# Fitting a minibinder to an ADF-H domain

An isoleucine near the start of a lysine-rich helix stood out from this site on an ADF-H domain-containing protein from Dictyostelia. Facing it was an 83-residue minibinder. All structures and binding outcomes here came from computed predictions, and none was measured.

Target sequence: MNIQNPQKIKEALEHYKRADNVSDWIVLGYTSPTTVELVATGSGGAATLSKQLDDSKVLYILVKEEYDESDPGFKEGVIGNKANSKDIFIAWTGPKVGIIEKGKKKSHVGDAKACFQPFHAELTAVNSAHFNDRVIKDKANPLSGSHIID

Starting binder: NIGPSTLIEIPDHLMEHIDEIYEVAREGKRNGESIETVMEKVLKKIDLMPEFSPDLRELLKRQFVEEIRTGNKLSELYEILNN

Co-folded model of the target and the binder:
Amino acid sequence: MNIQNPQKIKEALEHYKRADNVSDWIVLGYTSPTTVELVATGSGGAATLSKQLDDSKVLYILVKEEYDESDPGFKEGVIGNKANSKDIFIAWTGPKVGIIEKGKKKSHVGDAKACFQPFHAELTAVNSAHFNDRVIKDKANPLSGSHIID
Amino acid sequence: NIGPSTLIEIPDHLMEHIDEIYEVAREGKRNGESIETVMEKVLKKIDLMPEFSPDLRELLKRQFVEEIRTGNKLSELYEILNN
Repeated sequence: MNIQNPQKIKEALEHYKRADNVSDWIVLGYTSPTTVELVATGSGGAATLSKQLDDSKVLYILVKEEYDESDPGFKEGVIGNKANSKDIFIAWTGPKVGIIEKGKKKSHVGDAKACFQPFHAELTAVNSAHFNDRVIKDKANPLSGSHIID
Repeated sequence: NIGPSTLIEIPDHLMEHIDEIYEVAREGKRNGESIETVMEKVLKKIDLMPEFSPDLRELLKRQFVEEIRTGNKLSELYEILNN
């Protein structure tokens, strides 16, 4: 897997890491069978991020989730920066993506993760129906029964 | 006609055999063969591969034909045939 315009991804990450939440998500997508680039950035969590999902595409997502005491996986004082935020990697595979493309792109996930390291959790998403901040936080909990949004 | 609702995932150990199909396409492209001729060879190659079950053969053939028919630029087969 190749990265097109890696400087744009670096700049997106700089904005994403800011404490003022100017950007709380980043989306990468394919321009060829083996090349990935920055597709979009934005703010507003899953409500705005979900508009980037496409049933016929494979996407790689980094999203910042803000936790409060009522959220599963909340940990007081253990995590060293913005006390209640976590960075979540999501590998999106649309339900219309063909079986050949799914099989070939399984080997790309490691390279996509390297673009976004470090992060707190890795999820797979295959359906937009339950793609929201509560589900993302629940699935990101290490004690969750599943790390798949479907 | 069995649609996408018949979900078959390609086992990981069979993915290298998908690459054999791509080599048929690359060879035909290198020889200057038409897309139609190369596709016939691709479909015949799939039918001759004992590693694939009959159901998987049918799904692969339908998937490759659909990728070429629709011009899917994210298809590796489409990229081979059009570059």

That isoleucine, the target's Ile100, was surrounded by binder residues Ile10, Leu60, Gln63 and Phe64. Farther along the helix, target Lys104 formed salt bridges with the binder's Asp19 and Glu76, as did target Lys106 with its Glu9 and Asp12. Every mutation was made in the binder, and each variant was built on and compared with the best design so far, called the reference.

## The helices around target Ile100

With phenylalanine in place of Leu77, computed binding went up. Neither side chain at this helix 4 position kept steady contact with the target, but binder Asn72 gained a hydrogen bond to target Glu101. The larger ring may have adjusted the binder's own packing and repositioned the neighbouring loop. This variant became the reference.

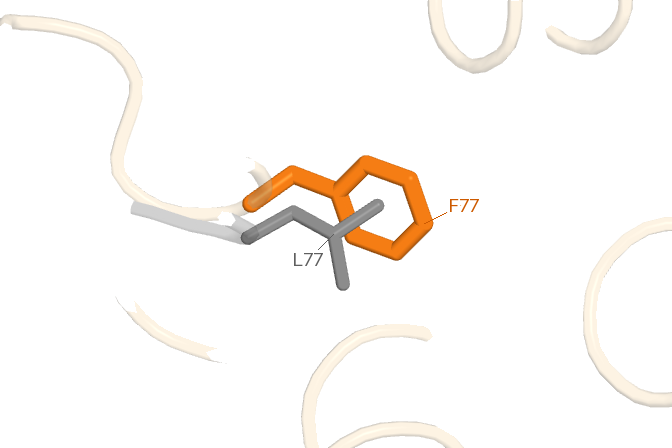
Phenylalanine (orange) in place of Leu77 (gray), with no target residue, blue in other close-ups, near enough to draw. Only one of the repeated predictions is pictured each time, with dashes for its possible hydrogen bonds; some don't hold up in repeat predictions, and the text doesn't count them.

Tyrosine in place of Gln63 made the modelled interaction far weaker. From helix 3, the glutamine had rested against target Gly98 and Ile100 and hydrogen-bonded to the backbone of Ile99. The variant could not be placed confidently, suggesting that a bulky ring fitted poorly so near the target's main chain.

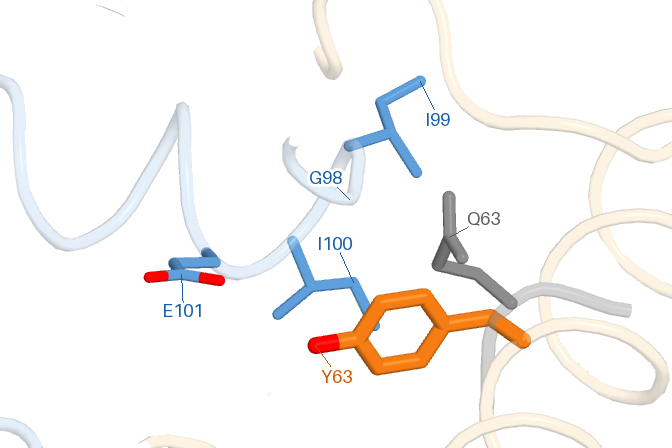
Tyrosine in place of Gln63, beside target Gly98, Ile99, Ile100 and Glu101.

A variant with tryptophan in place of Glu67 and tyrosine in place of Glu76 underperformed badly in silico. Glu67 in helix 3 had only grazed target Ile100 and Glu101, whereas Glu76 in helix 4 had touched target Pro33 and paired with Lys104. No reliable binding arrangement emerged. The missing charge or the added bulk could have been responsible, and neither mutation was tested alone.

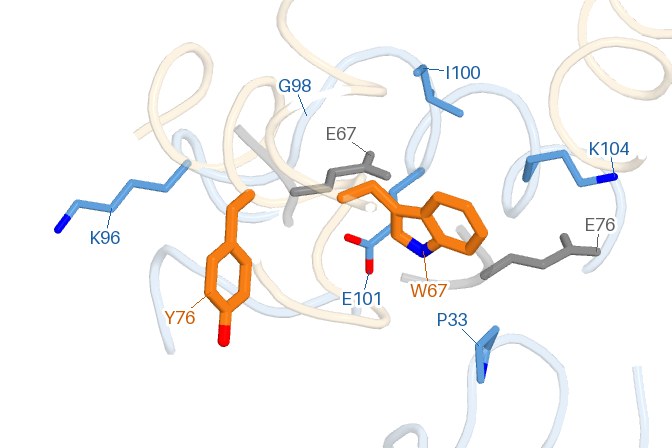
Tryptophan in place of Glu67 and tyrosine in place of Glu76, overlaid on the earlier pose near target Pro33, Ile100, Glu101 and Lys104.

Computed binding fell sharply with threonine in place of Met15. The methionine had reached from helix 1 to lie against target Gly103 and Lys104, and without it the binder's placement was uncertain. Glycine leaves a hollow on a helix surface, which a long, flexible side chain probably filled better than a short, branched one.

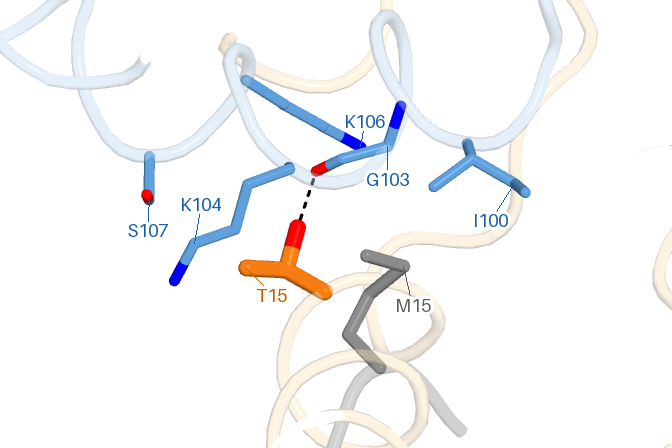
Threonine in place of Met15, near target Ile100, Gly103, Lys104 and Lys106.

Valine in place of Phe64 also left the modelled interaction much weaker. The ring in helix 3 had pressed against target Ile100, but valine made no lasting target contact. Binder Asn72 lost its hydrogen bond to target Glu101 as well, so the disturbance seemed to spread beyond the mutated site.

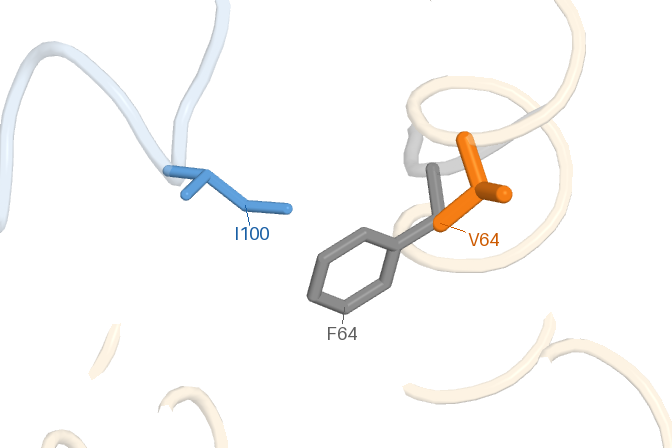
Valine in place of Phe64, with target Ile100.

With isoleucine in place of Phe64, the variant underperformed in silico, though less severely. Isoleucine did reach target Ile100, yet the bond between binder Asn72 and target Glu101 was again missing. The order of phenylalanine, isoleucine and valine suggested that hydrophobic size mattered here. The reference kept Phe64.

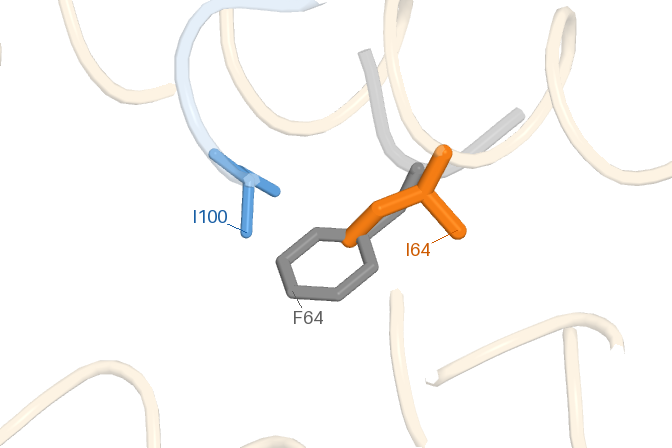
Isoleucine in place of Phe64, with target Ile100.

The modelled interaction got stronger with leucine in place of Tyr22. Both helix 1 side chains lay against target Lys104, whose long carbon stem offers a nonpolar surface. Elsewhere, binder Glu76 stopped touching target Pro33. These contacts did not explain the gain, but Leu22 joined Phe77 in the reference.

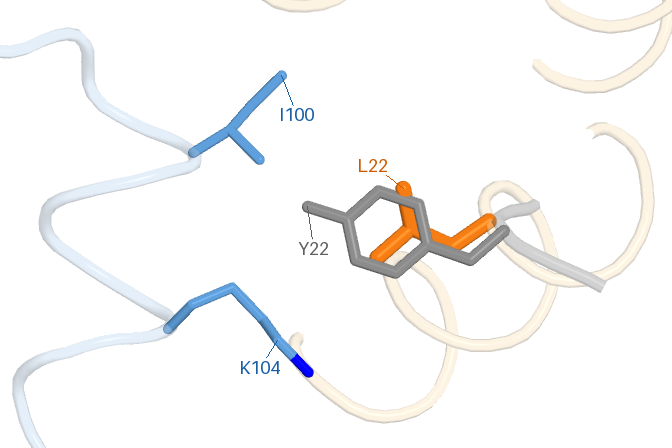
Leucine in place of Tyr22, near target Ile100 and Lys104.

Isoleucine in place of Leu60 left computed binding about level. Leucine had sat against target Ile100 from helix 3, while its isomer only brushed Ile99 and Ile100. Binder Glu76 also regained contact with target Pro33. The position apparently tolerated a differently shaped hydrophobic residue, but the mutation was not carried forward.

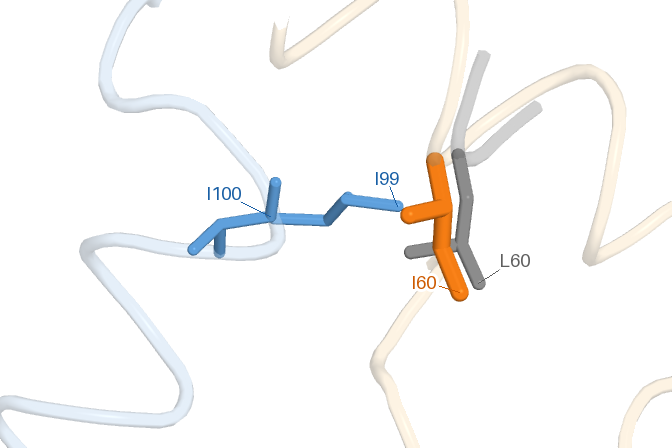
Isoleucine in place of Leu60, beside target Ile99 and Ile100.

Tyrosine in place of Gln63, now on the reference containing Leu22, again underperformed by a wide margin in silico. This time the ring was seen against target Gly98, Ile99 and Ile100, the same residues glutamine touched, but the hydrogen bond to the Ile99 backbone was gone. Covering the surface seemed a poor substitute for giving its backbone a polar partner.

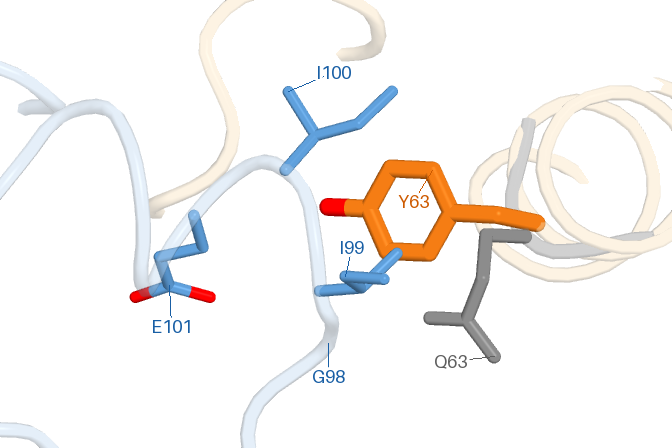
Tyrosine in place of Gln63, with the target stretch from Gly98 to Glu101.

## The binder's loops and neighbouring helices

With valine in place of Ile10, computed binding went down. In the loop before helix 1, isoleucine had spanned target Ile99 and Ile100. Valine, one carbon smaller, reached only Ile99, so the likely cost was less complete burial of Ile100.

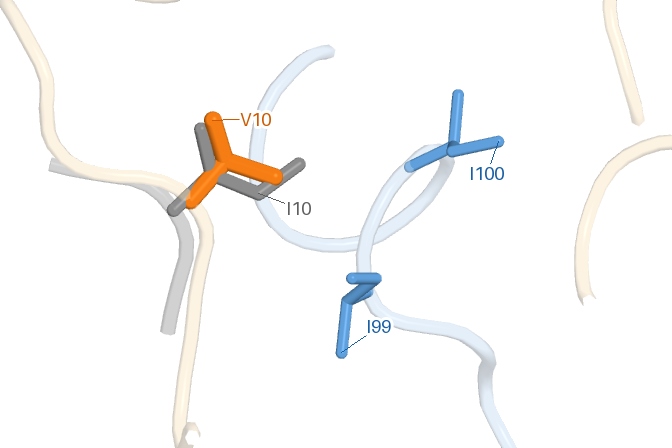
Valine in place of Ile10, next to target Ile99 and Ile100.

Arginine in place of Asn72 greatly weakened the modelled interaction. The loop asparagine had hydrogen-bonded to target Glu101, and the variant had no dependable docked position. Although arginine often pairs well with glutamate, it may have been too long here, or less suited to the loop's shape.

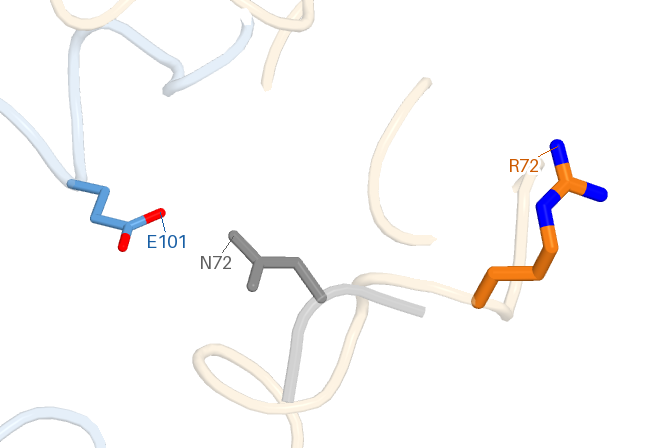
Arginine in place of Asn72, superimposed on the earlier pose beside target Glu101.

Combining isoleucine in place of Phe64 with valine in place of Glu79 sent computed binding steeply down. Phe64 had contacted target Ile100, and Glu79 in helix 4 had leaned on target Pro33. The new complex was too uncertain to interpret. Isoleucine at position 64 had already hurt an earlier reference, and valine, a poor helix former, may have added to the loss, though its share was not isolated.

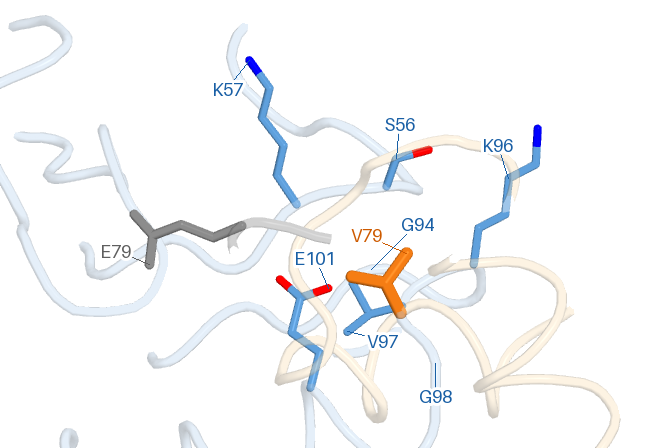
Valine in place of Glu79, laid onto the earlier pose with target residues including Lys57, Lys96 and Glu101.

A variant carrying asparagine in place of Gln63 and aspartate in place of Glu79 outperformed the reference in silico. Each side chain became one carbon shorter while keeping its functional group. Asn63 still covered target Gly98, Ile99 and Ile100, but its hydrogen bond moved from the backbone of Ile99 to that of Ile100. Asp79 stayed against target Pro33. A closer polar fit was plausible, though neither mutation could be credited alone. Both entered the reference.

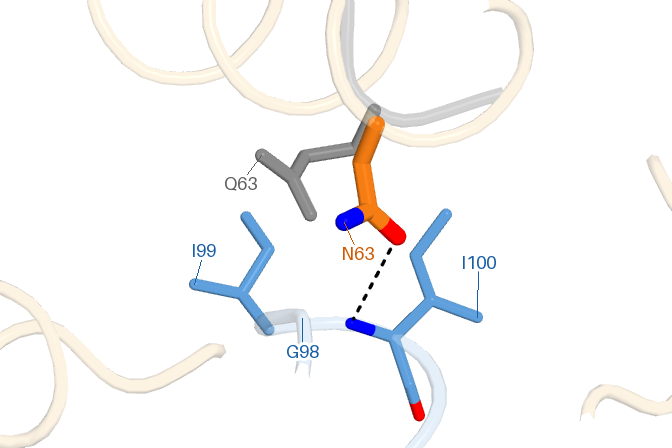
Asparagine in place of Gln63, beside target Gly98, Ile99 and Ile100.

## The rim near target Ile99 and Lys102

The modelled interaction became far weaker with tyrosine in place of Thr6 and proline in place of Asp47. Thr6, in the opening loop, had skimmed target Lys102, while Asp47 had no persistent target contact. The variant found no convincing placement. Proline lacks the backbone hydrogen that helices rely on, so it may have distorted binder helix 2.

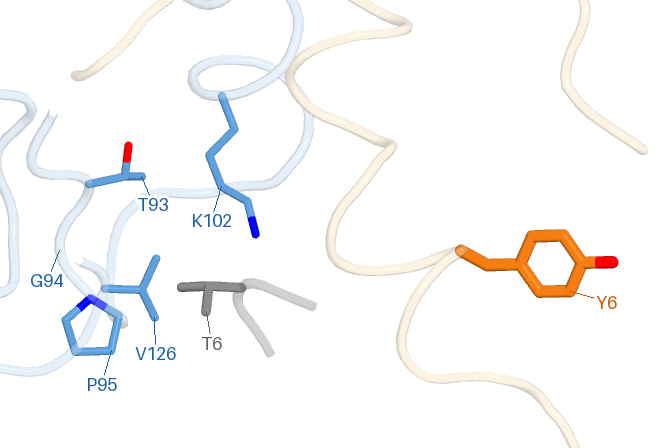
Tyrosine in place of Thr6, overlaid on the earlier pose near target Pro95, Lys102 and Val126.

Alanine in place of Leu59 made little difference to computed binding. Both residues made only glancing contact with target Ile99 from helix 3, suggesting that leucine's extra bulk contributed little. Binder Ile8 lost a backbone hydrogen bond to target Lys102 without an evident penalty. The reference retained Leu59.

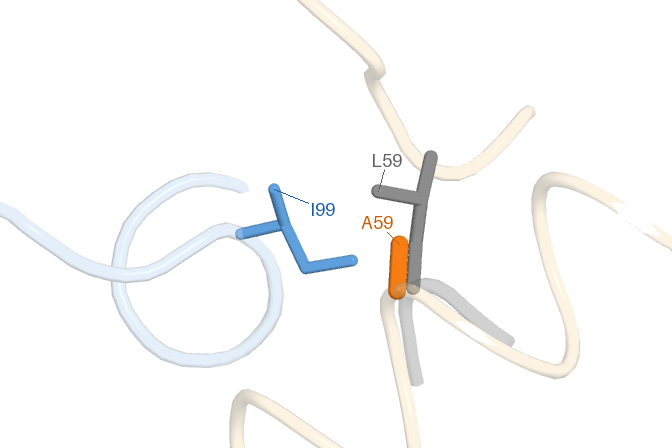
Alanine in place of Leu59, with target Ile99.

On its own, tyrosine in place of Thr6 roughly matched the reference in silico. Where threonine had scarcely met target Lys102, tyrosine lay against target Pro95, Val126 and Asn127, hydrogen-bonded to Asn127 and made a backbone hydrogen bond to Lys102. The added contacts brought no clear benefit, and the mutation was not kept. Its harmlessness pointed to proline as the likelier problem in the earlier pair.

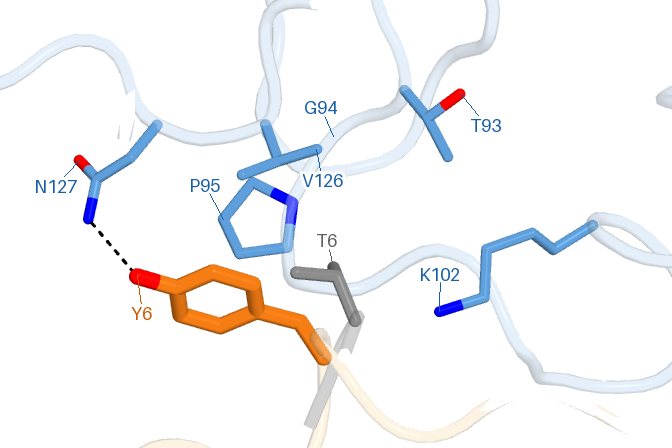
Tyrosine in place of Thr6, among target Pro95, Lys102, Val126 and Asn127.

## The loop against the target's strand

Lysine in place of Leu74 lowered computed binding. From the loop before helix 4, both residues touched target Tyr30, Thr31 and Ser32 and made a backbone hydrogen bond to Lys105. The unchanged contacts offered no explanation, although a positive charge may have been unwelcome near target Lys57 and Lys105.

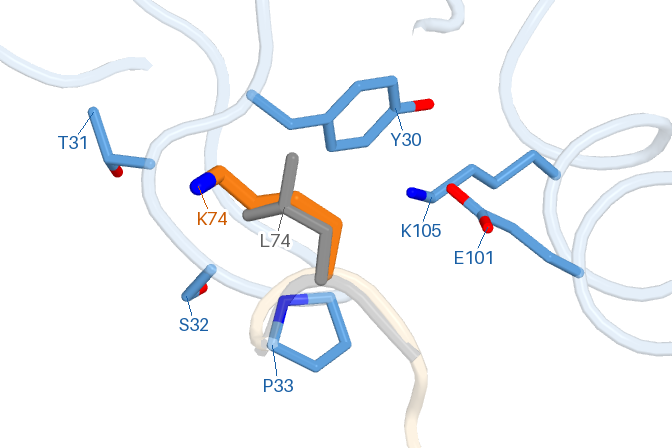
Lysine in place of Leu74, near target Tyr30, Thr31, Ser32 and Lys105.

With tyrosine in place of Thr6 and aspartate in place of Leu74, the modelled interaction held about steady. Tyr6 touched target Val126. Asp74 kept the backbone bond to target Lys105 but exchanged leucine's strand contacts for a salt bridge to target Lys57, while sitting near the negative charge of target Glu101. Gains and losses may have cancelled, and the reference stayed unchanged.

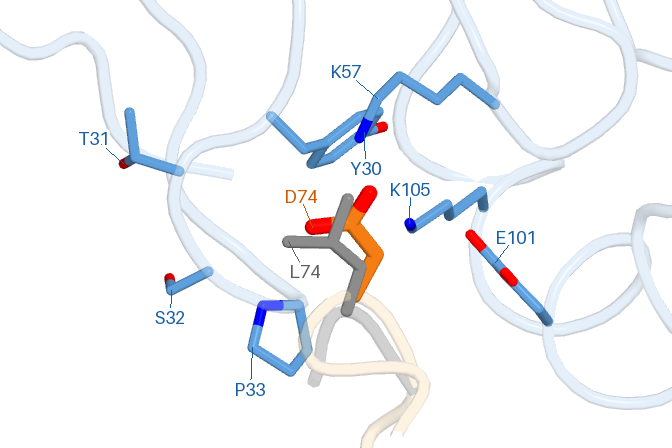
Aspartate in place of Leu74, with target Tyr30 to Pro33, Lys57, Glu101 and Lys105.

Threonine in place of Ile35, together with aspartate in place of Leu74, underperformed in silico. Asp74 again traded the strand for target Lys57, and position 35 in helix 2 had no stable target contact before or after. Around target Glu101, binder Asn72 lost its hydrogen bond, Glu67 brought a like charge close, Ser75 made contact and Glu76 formed a backbone hydrogen bond. Threonine may have loosened the binder's fold, but it was never tested alone. Neither mutation was kept.

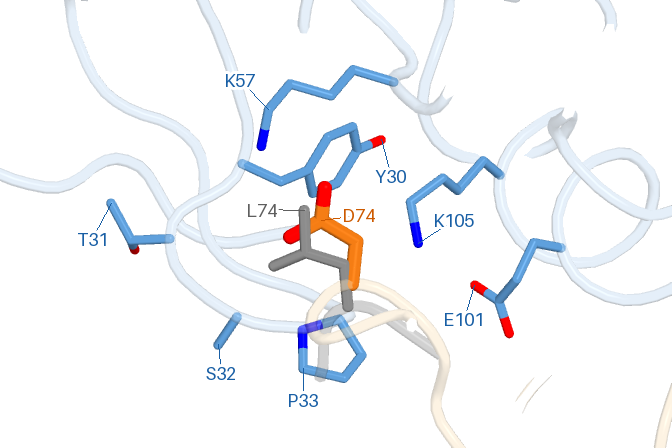
Aspartate in place of Leu74, shown with target residues including Tyr30, Lys57, Glu101 and Lys105.

## The whole interface

The best design carried Leu22, Asn63, Phe77 and Asp79, and it far outperformed the starting binder in silico, with a confidently predicted interface.

Final binder: NIGPSTLIEIPDHLMEHIDEILEVAREGKRNGESIETVMEKVLKKIDLMPEFSPDLRELLKRNFVEEIRTGNKLSEFYDILNN

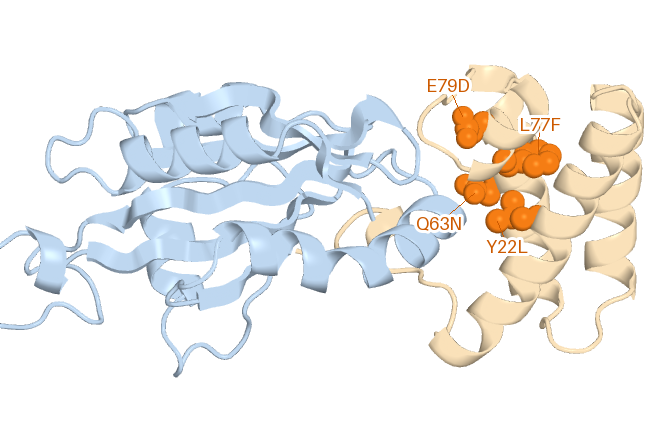
The final complex, with the target pale blue, the binder pale orange and the side chains that differ from the start as orange spheres.

The predictions favored a hydrophobic enclosure for target Ile100, with isoleucine at binder position 10, phenylalanine at 64 and leucine or isoleucine at 60. Beside it, position 63 did best with an amide that could bond to the target backbone. Along target Gly103 and Lys104, they preferred the binder's long Met15 to threonine and Leu22 to tyrosine. Binder Asn72 suited target Glu101, and Phe77 appeared to help indirectly.

The best design also kept acidic partners for the target's lysines, with Glu9 and Asp12 facing Lys106 and Asp19 and Glu76 facing Lys104, although none was tested alone. Its Leu74 covered the target strand, and its Asp79 met target Pro33. In the binder, the predictions argued against shrinking positions 10, 15 or 64, placing tyrosine at 63, adding positive side chains at 72 or 74, and probably putting proline in helix 2.